# Side-chain replacements in a nanobody designed against enamine/imine deaminase

Target, enamine/imine deaminase: MRKLISSGSHLEEPIGFSRACRVGNLISVSGTAPIKDGQTAYIGDVYAQTKYCMELSMKAILEAGGEPAGIIRTRIMLTDISRWEEAAKAHGELFSTIKPACTFVEVSRFIDLAWLVETEMDCVLG

Starting binder, a nanobody (VHH): EVQLVESGGGLVQPGRSLTLSCAASGFISSSIMMGWYRQAPGKQRELVAAIIGGVTYYADSVKGRFTISRDNAKNSIYLQMNSLRPEDTALYYCARLMSDFEVGGRVWGQGTQVTVSS

The predicted pose of the binder on its target:
Amino acid sequence: MRKLISSGSHLEEPIGFSRACRVGNLISVSGTAPIKDGQTAYIGDVYAQTKYCMELSMKAILEAGGEPAGIIRTRIMLTDISRWEEAAKAHGELFSTIKPACTFVEVSRFIDLAWLVETEMDCVLG
Amino acid sequence: EVQLVESGGGLVQPGRSLTLSCAASGFISSSIMMGWYRQAPGKQRELVAAIIGGVTYYADSVKGRFTISRDNAKNSIYLQMNSLRPEDTALYYCARLMSDFEVGGRVWGQGTQVTVSS
């Protein structure tokens, strides 16, 4: 059974994407930007933006019927990879016990220049 | 090890409110994910609310009526339940969402009973 989780973004329909998509026991969470109440949160702060993006992704996993313990993949995309340790701190605080497969990578930029980070996650229901 | 003790349940009429409390005996930091679960007779235990750092989650059945909150100074989390319905009748538990150090799996306490009936 396919289940789609919406972020409420007006871009979902014309582009054709969801905040998260579940098929069976697999959940994938889309690239998640640090948006709170329609505004970029924690401008200039890689640690806080990373932490917030991952918290939003975990909310989507709960909405899809998953659990954080089932997270098997995290991907952290940064506009400035030299700041990877700031993002890694946020990741470690959330995932030190789950220890998902993880990637840190540099990207040229995101849609909004104030986004320093986007995150992706995959989750498997047990 | 941290012990979690639920309280605040009771018998109430439909439309009324209750506040459930969950006291922790050990330290719970703001980064620990906490949630309220409920189990009605003959049903599986379900997550109804969670606090995930600066983000909250609510099951569709309680959204707009229940509010989870955390008081770090009192080492406690709360569930404010407004506009209660008979379908909210259940045994309510609090727990950590991301605990994998439990021998033999997650340990559930006795919970606190909420009964909504006219």
């Amino acid at each position: 059974m396919r289940k789609l989780i919406s972020s409420g973004s007006h871009l979902e329909e014309p582009i054709g994407f969801s905040r998260a998509c579940r098929v069976g026991n697999l959940i994938s969470v889309s690239g998640t930007a640090p948006i709170k109440d329609g505004q970029t949160a924690y401008i200039g702060d890689v640690y806080a933006q990373t932490k917030y993006c991952m918290e939003l992704s975990m909310k989507a996993i709960l909405e899809a019927g998953g659990e954080p313990a089932g997270i098997i993949r995290t991907r952290i995309m940064l506009t400035d990879i030299s700041r990877w340790e700031e993002a890694a701190k946020a990741h470690g605080e959330l995932f030190s016990t789950i220890k998902p497969a993880c990637t840190f990578v540099e990207v040229s930029r995101f849609i909004d220049l104030a986004w320093l980070v986007e995150t992706e996650m995959d989750c498997v229901l047990g | 090890e941290v012990q979690l003790v639920e309280s605040g349940g009771g018998l109430v009429q439909p439309g009324r409110s209750l506040t459930l409390s969950c006291a922790a005996s050990g330290f719970i930091s703001s980064s620990i994910m906490m949630g309220w679960y409920r189990q009605a007779p003959g049903k599986q235990r379900e997550l109804v609310a969670a606090i995930i750092g600066g983000v909250t989650y609510y099951a569709d059945s309680v959204k707009g009526r229940f509010t989870i909150s955390r008081d770090n100074a009192k080492n406690s989390i709360y569930l404010q339940m407004n506009s209660l319905r008979p379908e909210d009748t259940a045994l309510y538990y609090c727990a950590r969402l991301m605990s994998d150090f439990e021998v033999g799996g997650r340990v559930w306490g006795q919970g606190t009973q909420v009964t909504v009936s006219s």

The site was largely helical. Target M58, L62, P68, L94 and I98 provided nonpolar surface, while target K51, Y52, E55, K59, E63 and E93 supplied polar groups, as did target K36, Y42 and E67 in loops. The starting binder engaged it through all three complementarity-determining regions (CDRs) and framework residue L47.

All structures and binding effects here were inferred by computation, not observed experimentally. Numbering is sequential along each chain and follows no antibody scheme. Target residues are identified as such, and all others belong to the binder. Each step modified the reference, meaning the best design up to that point, and was compared with it.

## CDR3 and CDR2 along the target helices

Step 1 made the replacement L97→F in CDR3, where leucine had rested against target L62. With it in place, the binder was predicted to roughly match the reference, which remained the starting design. F97 found no stable partner, M33 shifted from target M58 to target L62, and I52 left target L62. The leucine contact therefore seemed dispensable, perhaps because M33 compensated.

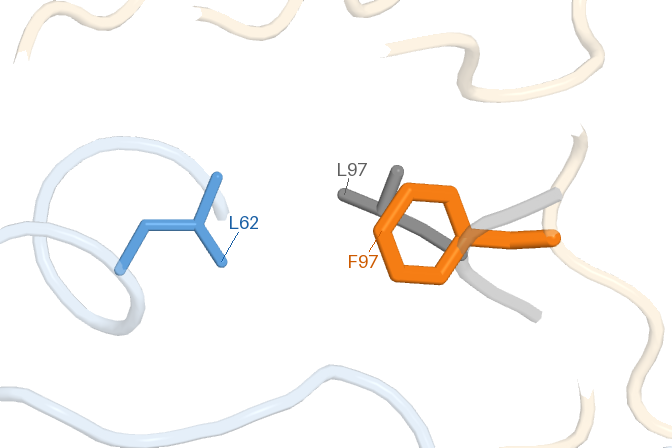
L97→F beside target L62, with the old side chain in gray, the new one in orange and the target in blue. Dashes in these pictures mark polar contacts in a single prediction; the text goes by what most predictions agree on, which may be fewer bonds.

Step 2 introduced G54→E in CDR2, where glycine had formed a backbone hydrogen bond with target E55. Once this replacement was made, the modelled binder gripped the target far more tightly, and it became the reference. E54 kept the backbone bond, formed a salt bridge with target K36, hydrogen-bonded to target Y42 and lay against target Y42 and Y52. A carboxylate can pair with both a lysine amine and a tyrosine hydroxyl, which apparently outweighed repulsion from nearby target E55.

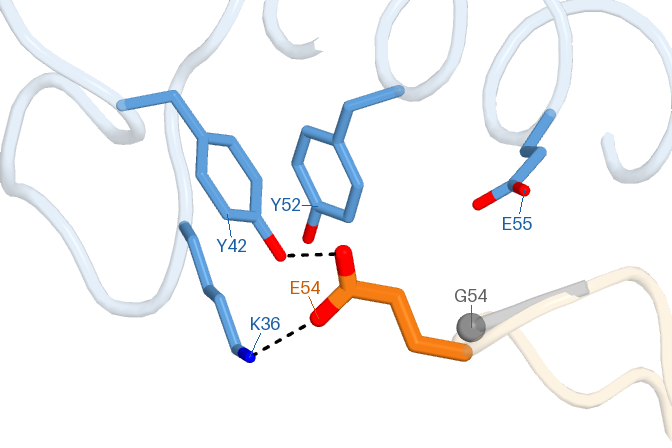
G54→E with target K36, Y42, Y52 and E55.

Step 3 combined E54→W and V55→Y. E54 had held the polar links to target K36 and Y42, while V55 had nestled among target Y52, E55, L56 and K59. The pair was expected to weaken the complex greatly and was not retained. The variant could not be placed reliably, so its contacts were unknown. Loss of the carboxylate and crowding by adjacent aromatic rings were both plausible causes.

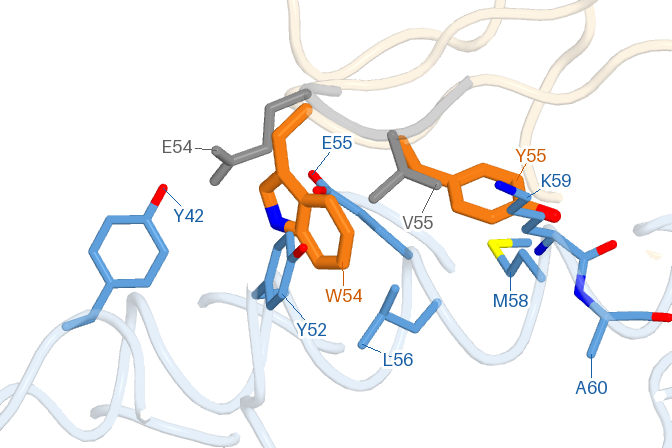
E54→W and V55→Y, with the variant superimposed on the earlier design's pose, near target Y42, Y52, E55, L56 and K59.

Step 4 paired S99→T with R106→L in CDR3. Serine had only grazed target T97, whereas arginine had formed a salt bridge with target E67. Per the model, the pair probably lowered affinity, and the reference stood. Neither new residue held a lasting contact, and M33 moved from target M58 to target L62. The missing charge pair was a likely cause, although the replacements were not separated.

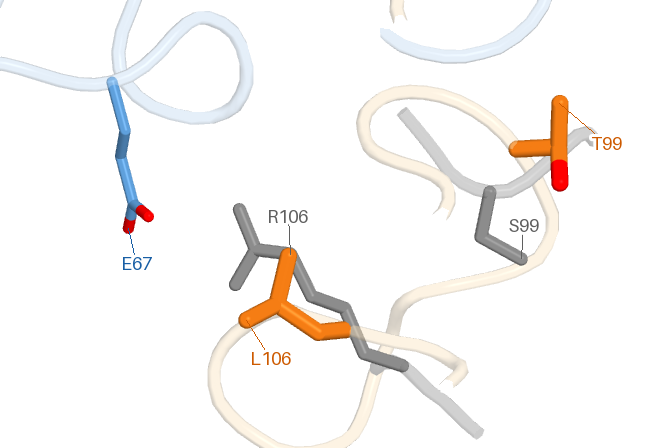
S99→T and R106→L with target E67.

Step 5 made Y57→D in CDR2 and S99→N in CDR3. The tyrosine had lain across target L62 and E63, and the serine had sat at the margin of target T97. With both in place, the binder was predicted to fall far short of the reference and was set aside. No dependable binding geometry emerged. Aspartate would remove a broad packing surface and bring negative charge toward target E63, but a contribution from N99 could not be excluded.

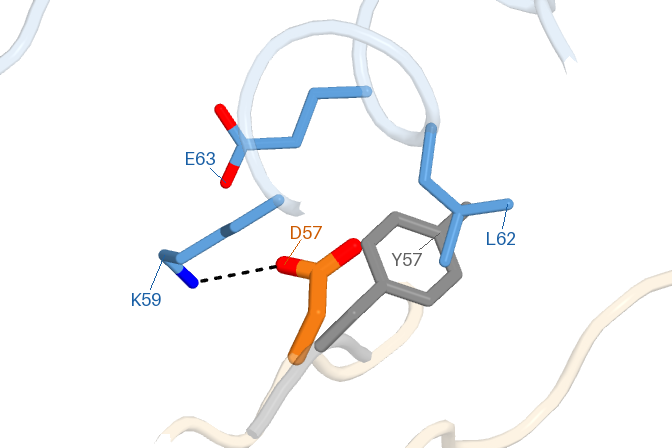
Y57→D with target K59, L62 and E63.

## CDR1, CDR2 and the edge of CDR3

Step 6 combined S30→D in CDR1 with F101→P in CDR3. Serine had brushed target K51, and phenylalanine had lacked a consistent partner. Once these replacements were made, the predicted grip was tighter, and both joined E54 in the new reference. P101 rested on target T97, while D30 lightly met target K51 and E55. S31, M33 and I52 gained contacts with target E93, L62 and L94, respectively, although I52 left target K59 and E54 lost its backbone bond. Proline may have stiffened CDR3, and aspartate may have complemented target K51, but neither was tested alone.

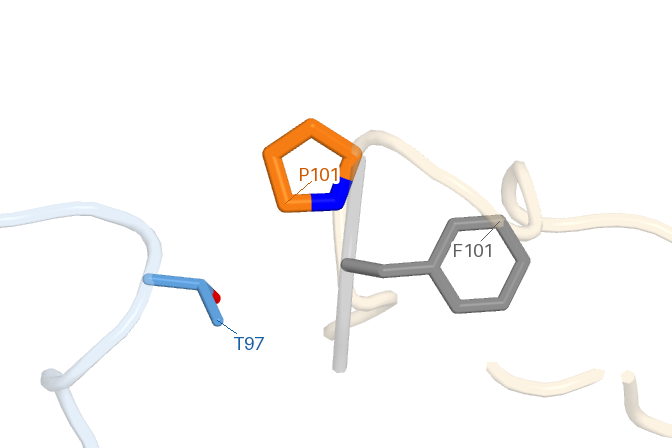
F101→P with target T97.

Step 7 introduced A50→F in CDR2, where alanine had only just reached target L62. This replacement was expected to weaken the complex greatly, so alanine was kept. The ring packed against target K59 and L62, and L97 and R106 gained packing with target P68 and E67, respectively. However, T56 lost its backbone hydrogen bond to target K59, and Y57 lost target L62. The larger side chain apparently made its contacts at the expense of well-placed neighbours.

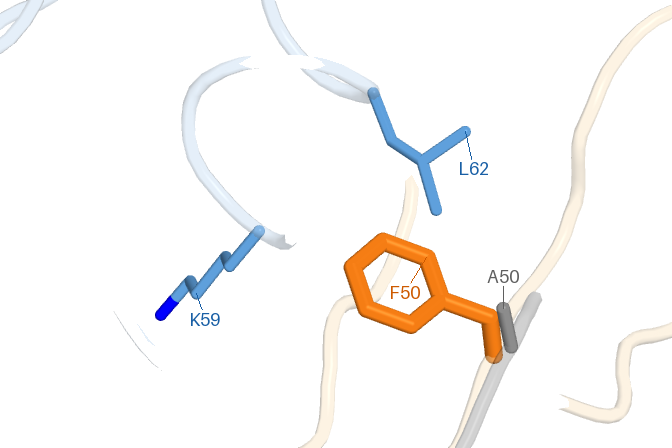
A50→F with target K59 and L62.

Step 8 tested E54→F alone, replacing the glutamate that had engaged target K36, Y42 and Y52. Per the model, affinity probably fell sharply, and the reference was unchanged. F54 merely skimmed target K36, Y42 and E55, and a new hydrogen bond from S31 to target E93 did not compensate. This suggested that position 54 needed charge and hydrogen bonding, which a phenyl ring could not supply.

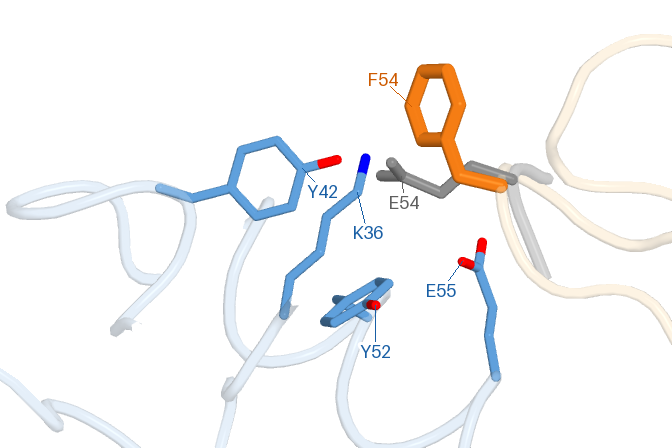
E54→F with target K36, Y42, Y52 and E55.

Step 9 paired S31→L in CDR1 with E54→L. Serine had lain against target E93, and glutamate had bonded to target K36 and Y42. With both leucines in place, the binder was predicted to underperform the reference by a wide margin, and neither was kept. L31 had no stable contact, while L54 made only a backbone hydrogen bond to target E55. Nonpolar packing also rearranged, with M98 leaving target M58. The result fitted a need for the carboxylate at position 54, though L31 may have added to the loss.

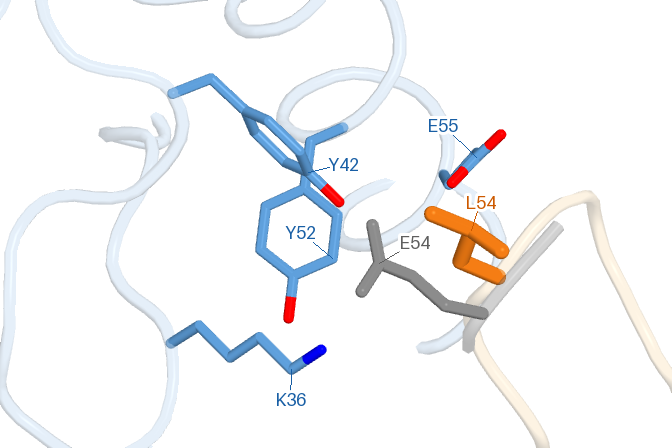
E54→L with target K36, Y42, Y52 and E55.

Step 10 made V55→Y and T56→Y in CDR2. Valine had contacted target Y52, E55, L56 and K59, and threonine had made the backbone bond to target K59. Once both were replaced, the modelled binder held the target far more loosely than the reference did, and it was dropped. Y55 kept valine's partners and added a hydrogen bond to target Y52, but Y56 lost the backbone bond. M33 exchanged target L62 and P68 for target E55, and S31 left target E93. The rings may have displaced the binder enough to outweigh their local gains.

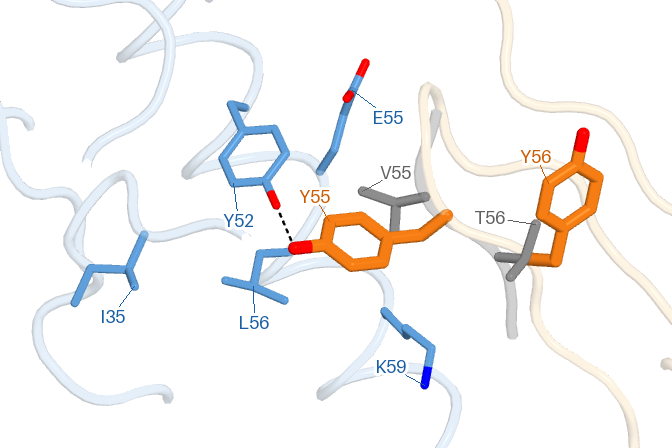
V55→Y and T56→Y with target I35, Y52, E55, L56 and K59.

Step 11 introduced S31→W alone, at the serine that had abutted target E93. The replacement was expected to weaken the complex and was not carried forward. W31 made no persistent contact. I32 took over target L94 from I52, and E54 regained its backbone bond, but M33 lost target L62 to I52 and M98 left target M58. Like leucine before it, tryptophan seemed too bulky to take serine's place without disturbing the packing elsewhere.

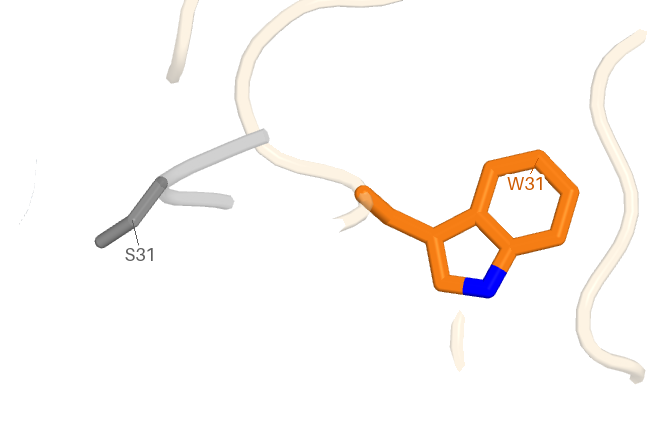
S31→W, with the old binder superimposed on the new pose and no target residue near enough to be drawn.

Step 12 combined the reversion D30→S with V55→I. Aspartate had made glancing contact with target K51 and E55, and valine had sat among target Y52, E55, L56 and K59. Per the model, the pair probably reduced affinity, leaving the reference as it was. S30 had no steady partner, I55 touched the same residues as valine, and I52 moved from target L94 to target K59. Either the lost charge or the added bulk could have been responsible, and the contacts did not settle which.

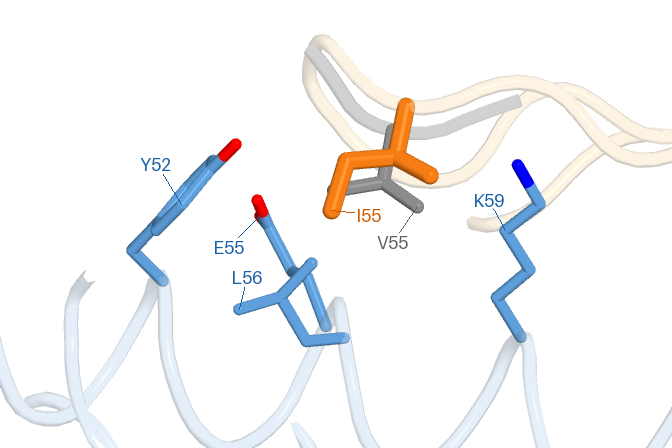
V55→I with target Y52, E55, L56 and K59.

## The nonpolar surface around target P68, L94 and I98

Step 13 made D100→L and V103→D in CDR3, where neither original residue had held a stable target contact. With these in place, the binder was predicted to outperform the reference, and it took over that role. L100 settled against target A69, T97 and I98, and D103 just reached target T97. L97 gained target P68, while P101 left target T97. Leucine plausibly covered nonpolar surface that suited aspartate poorly, although the gain could be assigned only to the pair.

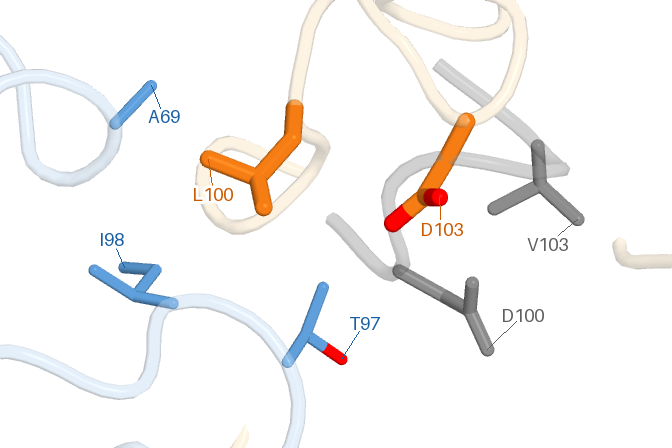
D100→L and V103→D, with the old binder superimposed on the new pose, beside target A69, T97 and I98.

Step 14 introduced S99→Y, where serine now lightly touched target A69. Once it was made, the computed grip was about as tight as that of the reference, which was retained. Y99 skirted target E67, A69, T97 and I98 without packing firmly. L97 gained target L62, M98 exchanged target I98 for target F95, and M33 lost target P68. The ring appeared to add little, and the shifts elsewhere may have cancelled out.

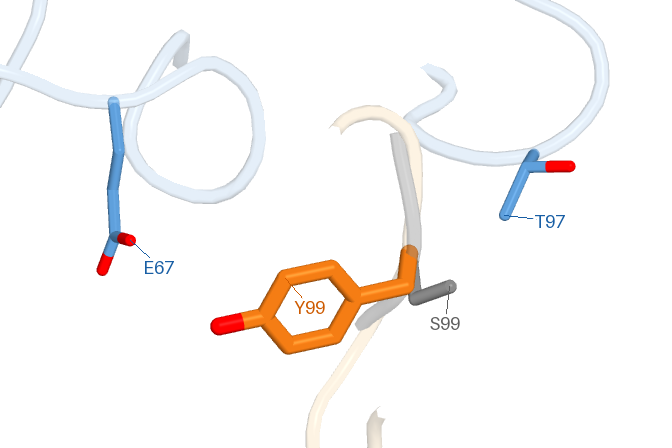
S99→Y with target E67 and T97.

Step 15 paired S31→W with M98→L. In this reference, serine had hydrogen-bonded to target K51 and touched target E93, while methionine had spanned target M58, P68 and I98. The pair was expected to weaken the complex and was not adopted. W31 again lacked a partner, and L98 kept only target P68. I52 also left target L94, and L97 left target P68. Branched leucine may have lacked methionine's reach, but S31→W had already been unfavorable alone, so any cost of M98→L remained uncertain.

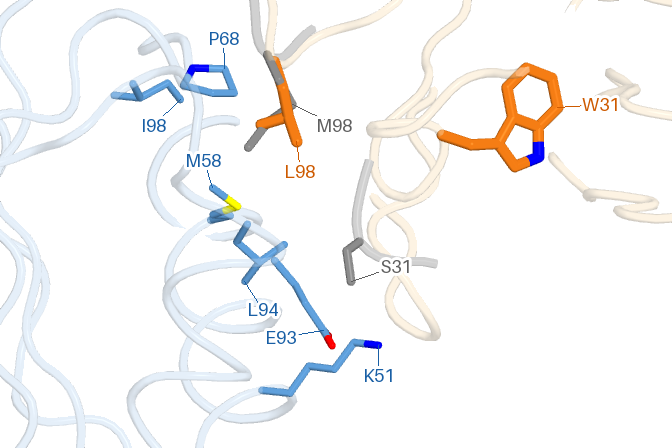
M98→L and S31→W with target K51, M58, P68, E93, L94 and I98.

Step 16 combined G53→F in CDR2 with M98→V. Glycine had scarcely met target E55, whereas methionine had bridged target M58, P68 and I98. Per the model, affinity probably dropped steeply, and the reference stood. F53 pressed against target K51 and E55, and V98 reached only target I98. S31 lost its hydrogen bond to target K51, M33 lost target L62, and I52 lost target L94. The shorter residue at 98, the added ring at 53 or both could have unsettled the interface.

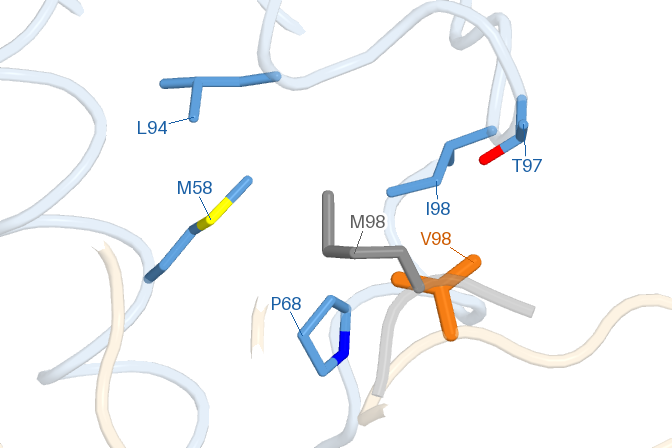
M98→V with target M58, P68, L94, T97 and I98.

Step 17 made D30→L and I52→R. Aspartate had lain at the fringe of target K51 and E55, and isoleucine had packed against target E55 and L94. With both in place, the binder was predicted to perform far below the reference, and neither was kept. Its position on the target was too uncertain to assign contacts. A long, charged arginine may have suited the surface near target L94 poorly, despite nearby target E55, but L30 could also have contributed.

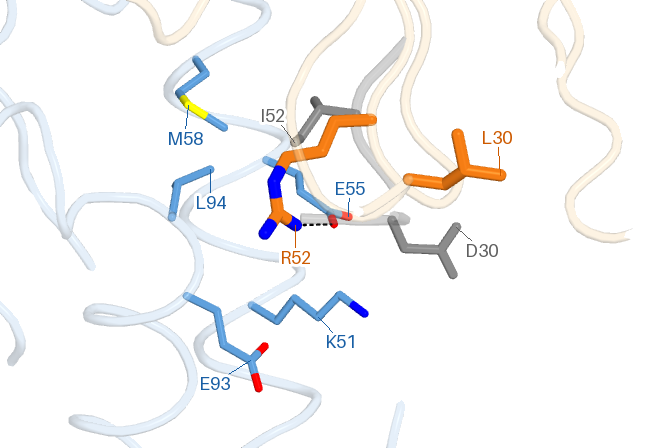
I52→R and D30→L with target K51, E55, M58, E93 and L94.

## The interface as a whole

The design from step 13 ranked highest overall, with a confidently modelled interface and far better predicted binding than the starting design. It carried S30→D, G54→E, D100→L, F101→P and V103→D.

Final binder: EVQLVESGGGLVQPGRSLTLSCAASGFISDSIMMGWYRQAPGKQRELVAAIIGEVTYYADSVKGRFTISRDNAKNSIYLQMNSLRPEDTALYYCARLMSLPEDGGRVWGQGTQVTVSS

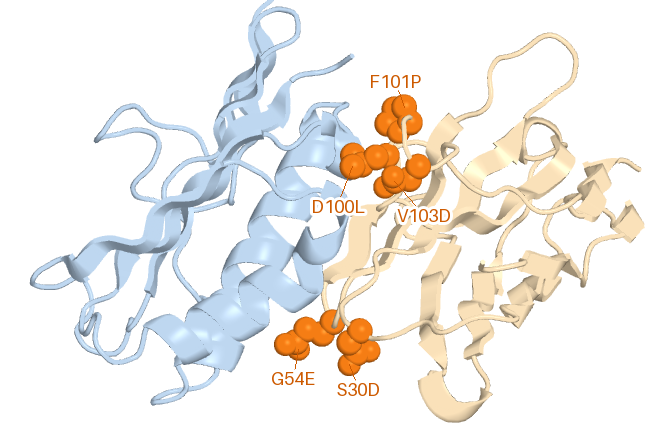
The final complex, with the target in pale blue, the binder in pale orange and side chains that differ from the start as orange spheres.

The predictions favored nonpolar packing supported by specific polar pairs. The clearest preference was for glutamate at binder position 54, facing target K36 and Y42. Beside it, the favored CDR2 kept aliphatic I52 on target L94, compact V55 among target Y52, L56 and K59, the T56 backbone bond to target K59, and aromatic Y57 across target L62 and E63. Flexible M33 and M98 covered target M58 and P68, and L100 extended the packing to target A69, T97 and I98. Small, polar S31 suited target K51 and E93, and positively charged R106 paired with target E67. Several of these preferences rested on paired replacements or on contacts alone, and so were less certain than those at positions 31, 50 and 54.

Binder positions 97 and 99 tolerated aromatic residues without predicted benefit. The predictions disfavored nonpolar residues at 54 and bulky ones at 31 or 50. They also disfavored combinations that enlarged 53, 55 or 56, put charge at 52 or 57, shortened 98, or removed the charge at 30 or 106.